Designing a minibinder for a Uma2 family endonuclease from Micromonosporaceae

Target sequence: MAAPAQEWQWPSSWTEADLRHLPDDGHRYEVFDGSLLVTPPAGETHQDISARLLIALRAAAPDGWRVLQEIGLRCGGRLLIPDLVVLPPHAPRAEADYNDTRKVPPALVVEIESRSTVLMDRGSKPLVYSEAGIPAYWRVERDGTVHIHQQPDDGEPYKLLHTVRKGSTFQVDVPFPMLLDPAAIASR

Starting binder sequence: MDYVAIYYIPPDQKEIAEDLLKEMKEEDPDLKVETEDKGGGLVVALFSEESAKKFQSEFFKRVRSR

Here is the predicted structure of the unmutated complex.
Amino acid sequence: MAAPAQEWQWPSSWTEADLRHLPDDGHRYEVFDGSLLVTPPAGETHQDISARLLIALRAAAPDGWRVLQEIGLRCGGRLLIPDLVVLPPHAPRAEADYNDTRKVPPALVVEIESRSTVLMDRGSKPLVYSEAGIPAYWRVERDGTVHIHQQPDDGEPYKLLHTVRKGSTFQVDVPFPMLLDPAAIASR
Amino acid sequence: MDYVAIYYIPPDQKEIAEDLLKEMKEEDPDLKVETEDKGGGLVVALFSEESAKKFQSEFFKRVRSR
Repeated sequence: MAAPAQEWQWPSSWTEADLRHLPDDGHRYEVFDGSLLVTPPAGETHQDISARLLIALRAAAPDGWRVLQEIGLRCGGRLLIPDLVVLPPHAPRAEADYNDTRKVPPALVVEIESRSTVLMDRGSKPLVYSEAGIPAYWRVERDGTVHIHQQPDDGEPYKLLHTVRKGSTFQVDVPFPMLLDPAAIASR
Repeated sequence: MDYVAIYYIPPDQKEIAEDLLKEMKEEDPDLKVETEDKGGGLVVALFSEESAKKFQSEFFKRVRSR
């Protein structure tokens, strides 16, 4: 197990700087309610879905919108790294630090399920993202199925708008118009 | 056997984690989990999707409700 080798001292709260002192070893380090969660590097299937969905989102995105992979978000006292983030044109650029959702929240966050994250993706993370004011949340299963969630009112829990599966498509309007096709994003 | 998830649990949440792990082992005596005391806190490694699902959902629920 790769943990910091130095004598351990618990921070009073985890900061972005604290995370930068952790090993650069390919693991994902996230902070949730005071605990540090360490998950292994994503596998090929996960990364293939991520890449295909990135391409689809960027193809649909209007000028000025940014679609990014694995950037850090500060959601209050939580430091999370979603698989994909869609930022509206006026979102400030956070080159060295986590994007603070209180300034301009992302328009969409996408989590692609892995063995280590499936319950966080279905439960705890969507609650955090909705409280942060992120209007849309997509949960993507390993077979390319997309569960499309949208926030009915600012800060309210998401409602499931639609689940689109291989063999069908679905027209979304949030964050921008796009035809979502599970067959195009599923891993081969 | 590779882990599915590792949690670094601070001292003020350690008892919650220990209680939950005890309950989980009572329900599944074959539960594969590794723990290490660390600076007054606890490091927990989980080795199955089922245990990670159960721990993640119950642990954070209890942390928020205290």

All structures and changes in binding described here are computed predictions, not measurements.

What does Gln56His, in the binder's second helix, do to the starting design? It is expected to help. Gln56 rests against target Met120, whereas histidine lies against target Phe32. Its flat ring may be a better partner for that aromatic side chain than a flexible amide is. This design becomes the baseline for the next step.

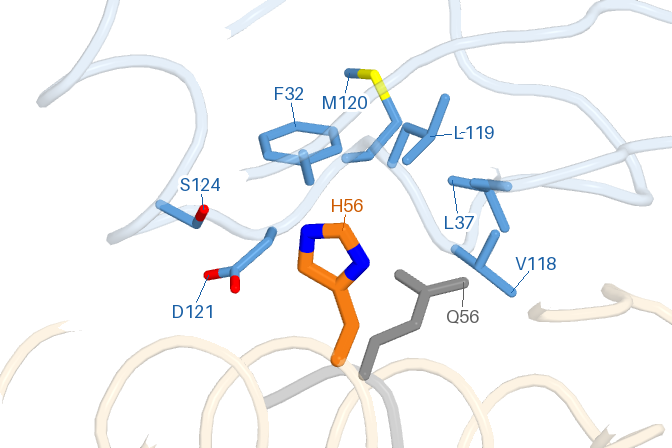
Gln56His near target Phe32, Met120 and Ser124, with the old side chain in gray, the new one in orange and target residues in blue. In every panel, a dashed line is a polar contact in that particular model; only those that persist from model to model count as bonds in the text.

What happens when Glu49Gln and Phe59Tyr are made together in the same helix? The pair is expected to hurt. Glu49 has no lasting target contact, and glutamine only grazes target Arg115, Val118 and Leu119. Tyr59 makes a hydrogen bond to target Ser35, which phenylalanine merely brushes, and binder His56 and Arg64 also gain contacts. These gains do not explain the result, though losing a negative charge near target Arg115 might contribute. The baseline stays.

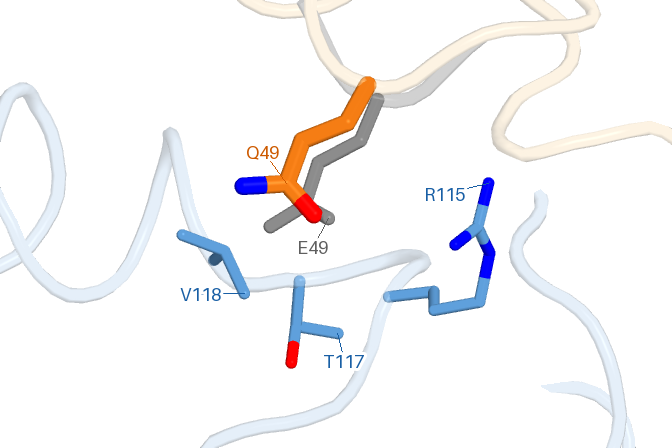
Glu49Gln beside target Arg115, Thr117 and Val118.

How does Pro11Arg, in the loop after the binder's first strand, fare? It is expected to hurt badly and is dropped. Proline packs against target Trp10, while arginine finds no stable partner, and the backbone hydrogen bond from binder Lys38 to that tryptophan disappears. Proline probably supplies both a nonpolar surface and a rigid loop, and new contacts elsewhere do not compensate.

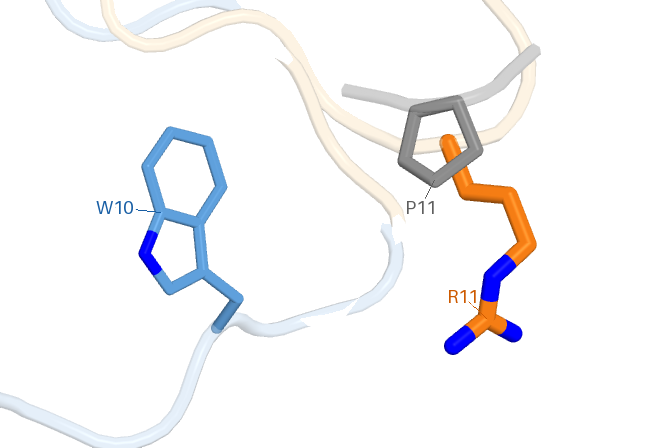
Pro11Arg beside target Trp10.

What about Ala45Trp, in the binder's third strand? Predicted binding is essentially unchanged, so the baseline keeps alanine. Ala45 has no persistent contact, and even tryptophan only skims target Met1, at the tip of the chain. The large ring seems to find little to bury itself against.

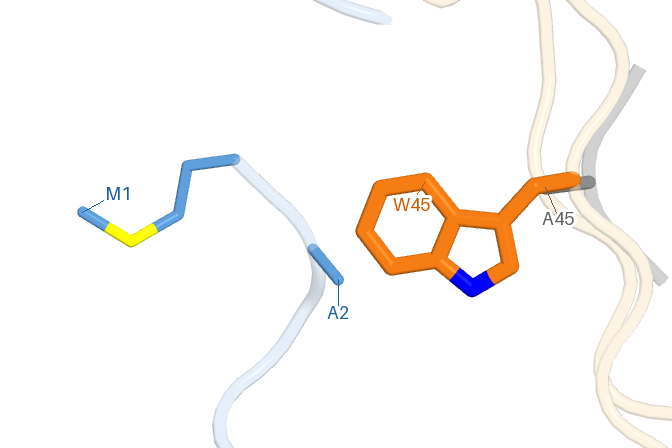
Ala45Trp near target Met1 and Ala2.

What follows from Glu49Asp with Lys53Asp, both in the second helix? Together they are expected to help. Asp49 settles against target Arg115, where glutamate had no steady contact. Asp53 packs against target Leu119, while lysine only brushed target Val118. Short acidic side chains plausibly suit the surroundings of a positive arginine, but neither substitution is tested alone. Both join His56 in the baseline.

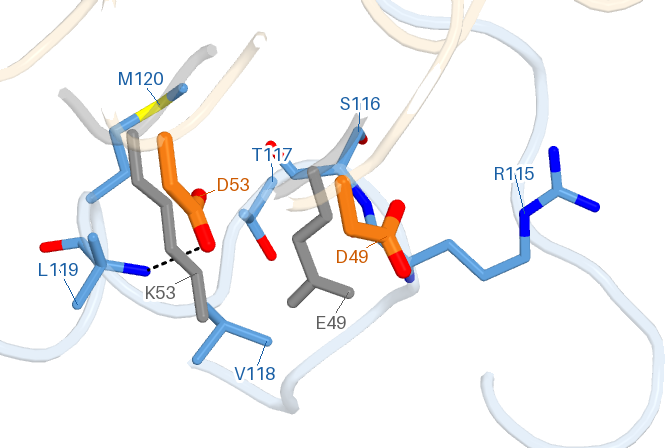
Glu49Asp and Lys53Asp along the target stretch from Arg115 to Met120.

In the binder's first strand, what is the effect of Ile6Phe? A large loss of binding is expected, and the baseline stands. The backbone hydrogen bond to target Val38 survives, and the ring adds packing against target Met1 and Val38, but binder Tyr3 loses touch with target Pro40. The extra bulk may disturb how this end of the strand sits.

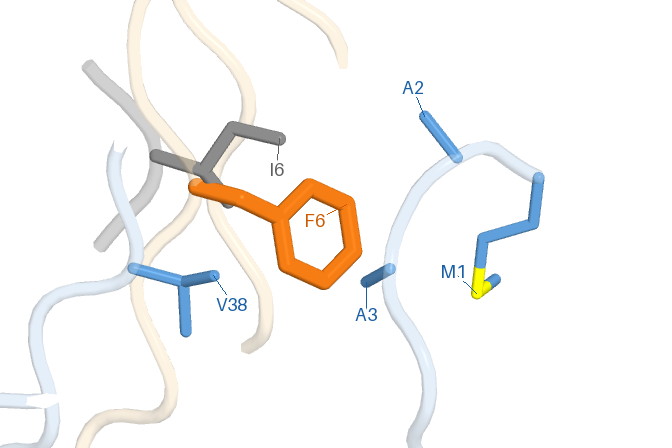
Ile6Phe near target Met1, Ala2, Ala3 and Val38.

And Ile6Val at the same position? It is expected to make no real difference, so isoleucine stays. Valine keeps the same backbone bond to target Val38. Both residues branch at the beta carbon and favor strands, which suggests that this position needs a compact strand former more than additional contact.

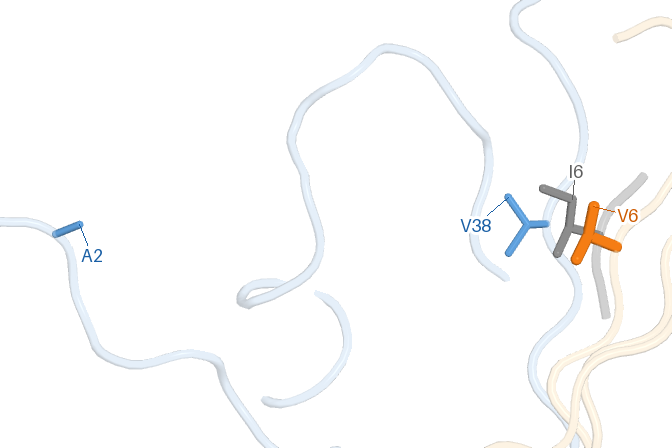
Ile6Val near target Ala2 and Val38.

What do Gly40Val and Gly41Val do where a binder loop enters the third strand? They are expected to hurt and are not kept. Both glycines lightly touch target Trp10. Val40 does no more, and although Val41 packs against the ring, that tryptophan loses its contact with binder Pro11 and its hydrogen bonds to the backbone of binder Lys38 and Gly39. The turn may need the small size or flexibility of at least one glycine.

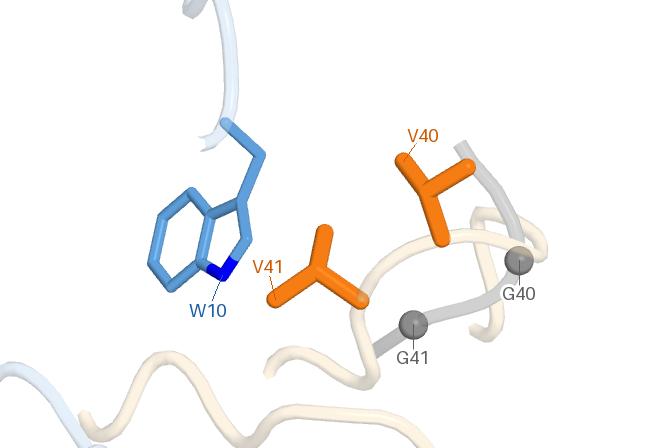
Gly40Val and Gly41Val beside target Trp10.

How does the design respond to Tyr8Arg, in the first strand? This substitution is expected to hurt, so tyrosine remains. Tyr8 packs among target Trp8, Trp10, Leu36 and Val38. Arginine keeps Trp10 and Leu36, including the backbone bond to Leu36, and reaches target Trp14, but gives up Trp8 and Val38. Binder Pro10 and Lys38 lose tryptophan contacts too. An aromatic ring likely fills this nonpolar cluster better than a charged chain.

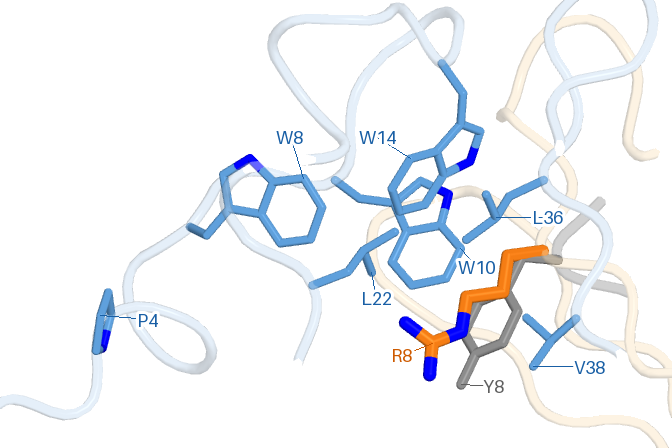
Tyr8Arg among target Trp8, Trp10, Trp14, Leu36 and Val38.

What if Lys38Glu, in the second strand, accompanies Asp53Lys? The combination is expected to hurt severely and is set aside. Lys38 lies against target Trp8 and bonds through its backbone to target Trp10, whereas glutamate only packs on Trp10. Lys53 trades the contact with target Leu119 for a faint one with target Asp121. The binder shifts, and its Tyr3, Tyr8 and Pro10 lose contacts. Either charge reversal could be responsible.

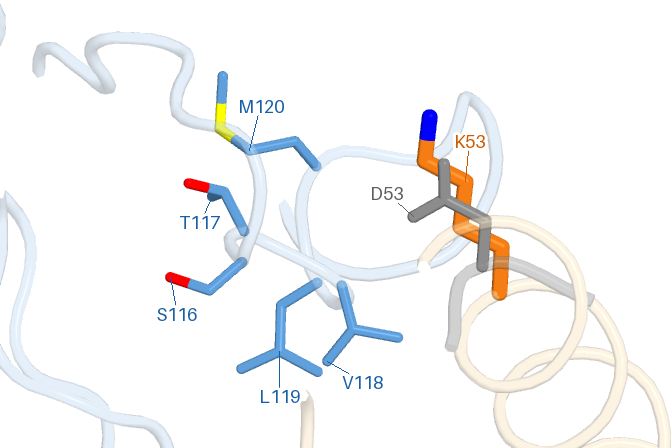
Asp53Lys near target Val118, Leu119 and Met120.

What comes of Pro10Met with Pro11Met in the binder's loop? A steep drop in binding is expected, and both prolines stay. Met10 still meets target Trp10 and adds target Ser12, but leaves target Gly34 and Ser35. Met11 loses Trp10 without finding another partner, and the backbone bonds from binder Lys38 and Gly39 vanish. As methionine is also nonpolar, the prolines' shape and stiffness seem to matter.

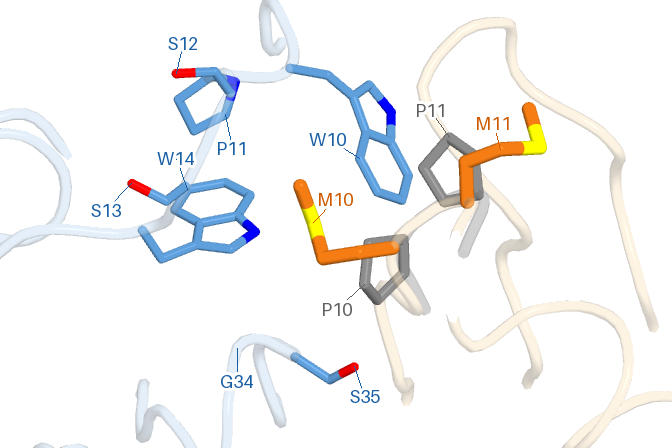
Pro10Met and Pro11Met near target Trp10, Ser12, Gly34 and Ser35.

How do Lys38Phe and Phe60Tyr, in the second strand and second helix, work out? They are expected to hurt, leaving the baseline as it is. Phe38 touches target Trp8 and Trp10 but lacks lysine's backbone bond. Tyr60 keeps target Phe32 and Asp33 but loses target Ser35, as does binder Gln13, while binder Tyr8 parts from target Trp8. Either larger group may crowd its neighbors.

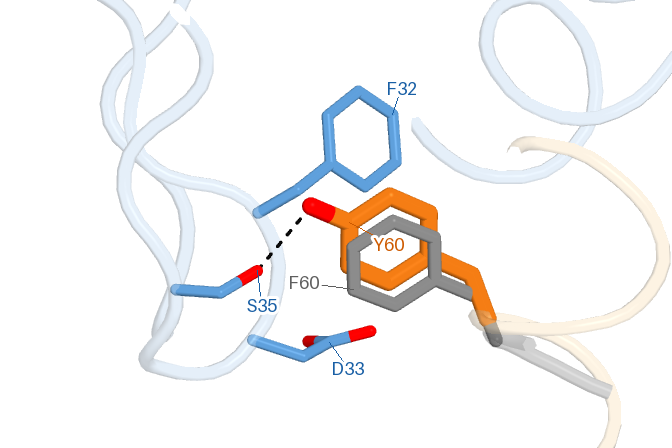
Phe60Tyr beside target Phe32, Asp33 and Ser35.

Near the binder's C terminus, what does Arg64Tyr do? It is expected to hurt and is discarded. Arg64 forms a salt bridge with target Asp33, though it also sits near the positive target Arg78. Tyrosine hardly reaches either. The lost attraction apparently outweighs any relief from repulsion.

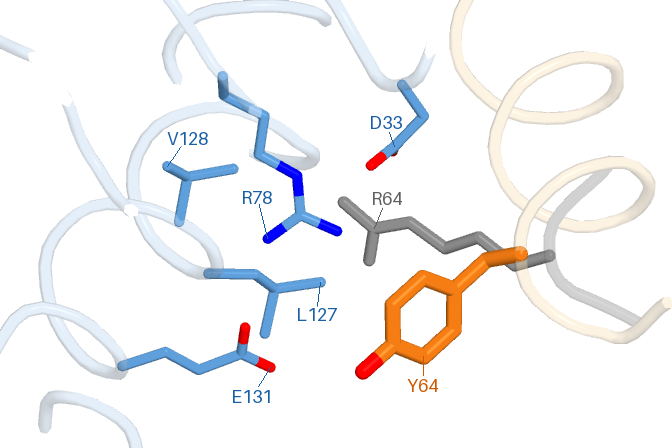
Arg64Tyr near target Asp33, Arg78 and Glu131.

What is the result of Lys38Ile with Arg64Glu? The pair is expected to hurt greatly, and neither is kept. Isoleucine preserves the backbone bond to target Trp10 but loses target Trp8. Glu64 replaces the salt bridge to target Asp33 with two neighboring negative charges. Both changes are plausible costs, and this step cannot separate them.

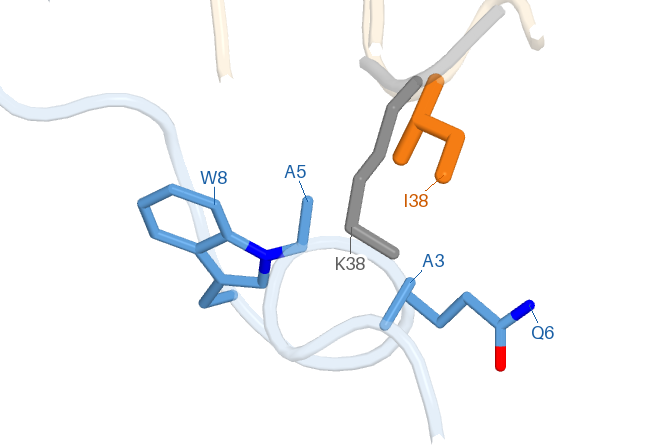
Lys38Ile near target Ala5, Gln6 and Trp8.

What about Pro11Ala in the loop, with Val63Phe in the second helix? Weaker binding is expected, so the baseline holds. Phe63 packs against target Asp33, which valine only grazes. Ala11 loses target Trp10 and just brushes target Ser12, while binder Pro10 and Lys38 lose tryptophan contacts. This echoes the other replacements of Pro11, although Phe63 may share the cost.

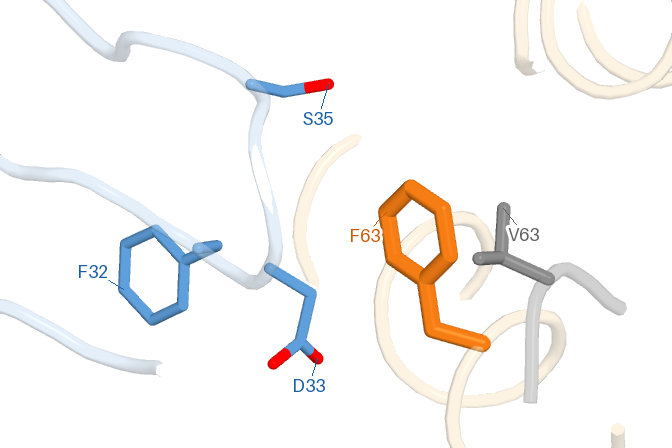
Val63Phe near target Phe32, Asp33 and Ser35.

How does Tyr7Ala, in the first strand, combine with Arg64Glu? This step is expected to hurt substantially and is not carried forward. Alanine gives up tyrosine's packing against target Leu37 and scarcely touches target Leu36, and binder Tyr3, Tyr8 and Pro10 lose contacts as well. Glu64 now pairs with target Arg78 instead of Asp33, but that salt bridge does not rescue the design. A loosened strand may be part of the reason.

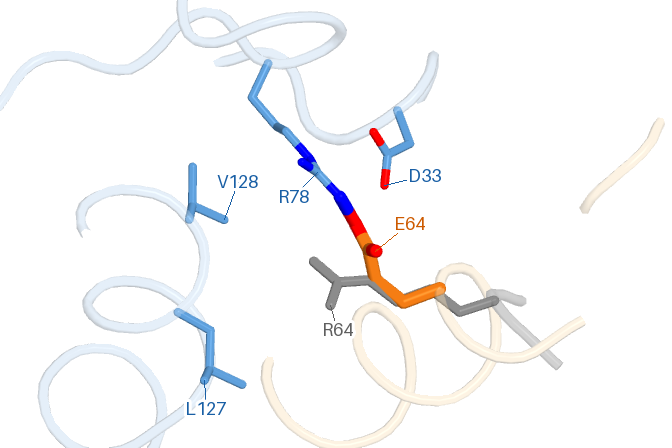
Arg64Glu near target Asp33 and Arg78.

What does Tyr3Phe, in the binder's N-terminal loop, do? It is expected to help and enters the baseline. Tyrosine hydrogen-bonds to target His27 and packs against it and target Pro40. Phenylalanine gives up the bond, keeps both packing contacts and adds target Val38 and Thr39. Without the hydroxyl, the ring can presumably settle more closely onto this surface.

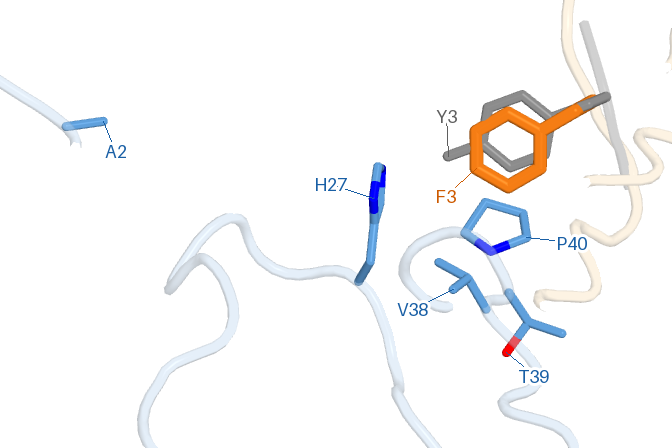
Tyr3Phe among target His27, Val38, Thr39 and Pro40.

The best design carries Tyr3Phe, Glu49Asp, Lys53Asp and Gln56His. It has a confidently modelled interface and is predicted to bind far better than the starting design.

Final binder sequence: MDFVAIYYIPPDQKEIAEDLLKEMKEEDPDLKVETEDKGGGLVVALFSDESADKFHSEFFKRVRSR

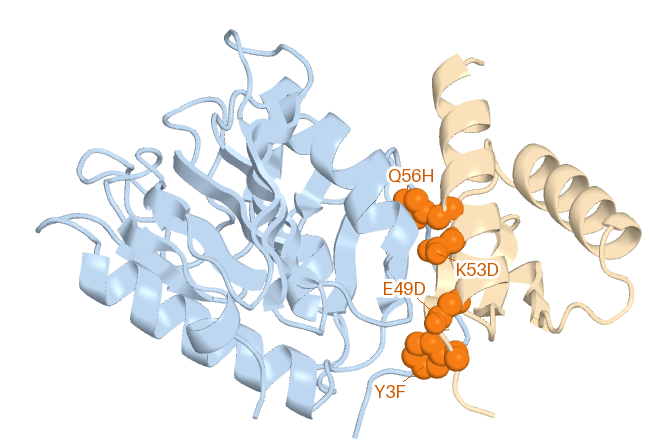
The final complex, with the target in pale blue, the binder in pale orange and the changed side chains as orange spheres.

For this target, the predictions favor a binder strand paired with target Leu36 and Val38, with phenylalanine at position 3, isoleucine or valine at 6, and tyrosines at 7 and 8. Around target Trp8 and Trp10, they favor keeping binder Pro10, Pro11, Lys38 and the glycine-rich turn.

On the binder's helix, they favor His56 and Phe60 against target Phe32, along with the aspartate pair: in the final model, Asp49 forms a salt bridge with target Arg115 and Asp53 hydrogen-bonds to the backbone of target Leu119. Position 64 does best with arginine, which ends up paired with target Glu131. The predictions argue against an aromatic ring at binder position 6, arginine at 8 or 11, and added contacts that come at the expense of those with the target's tryptophans.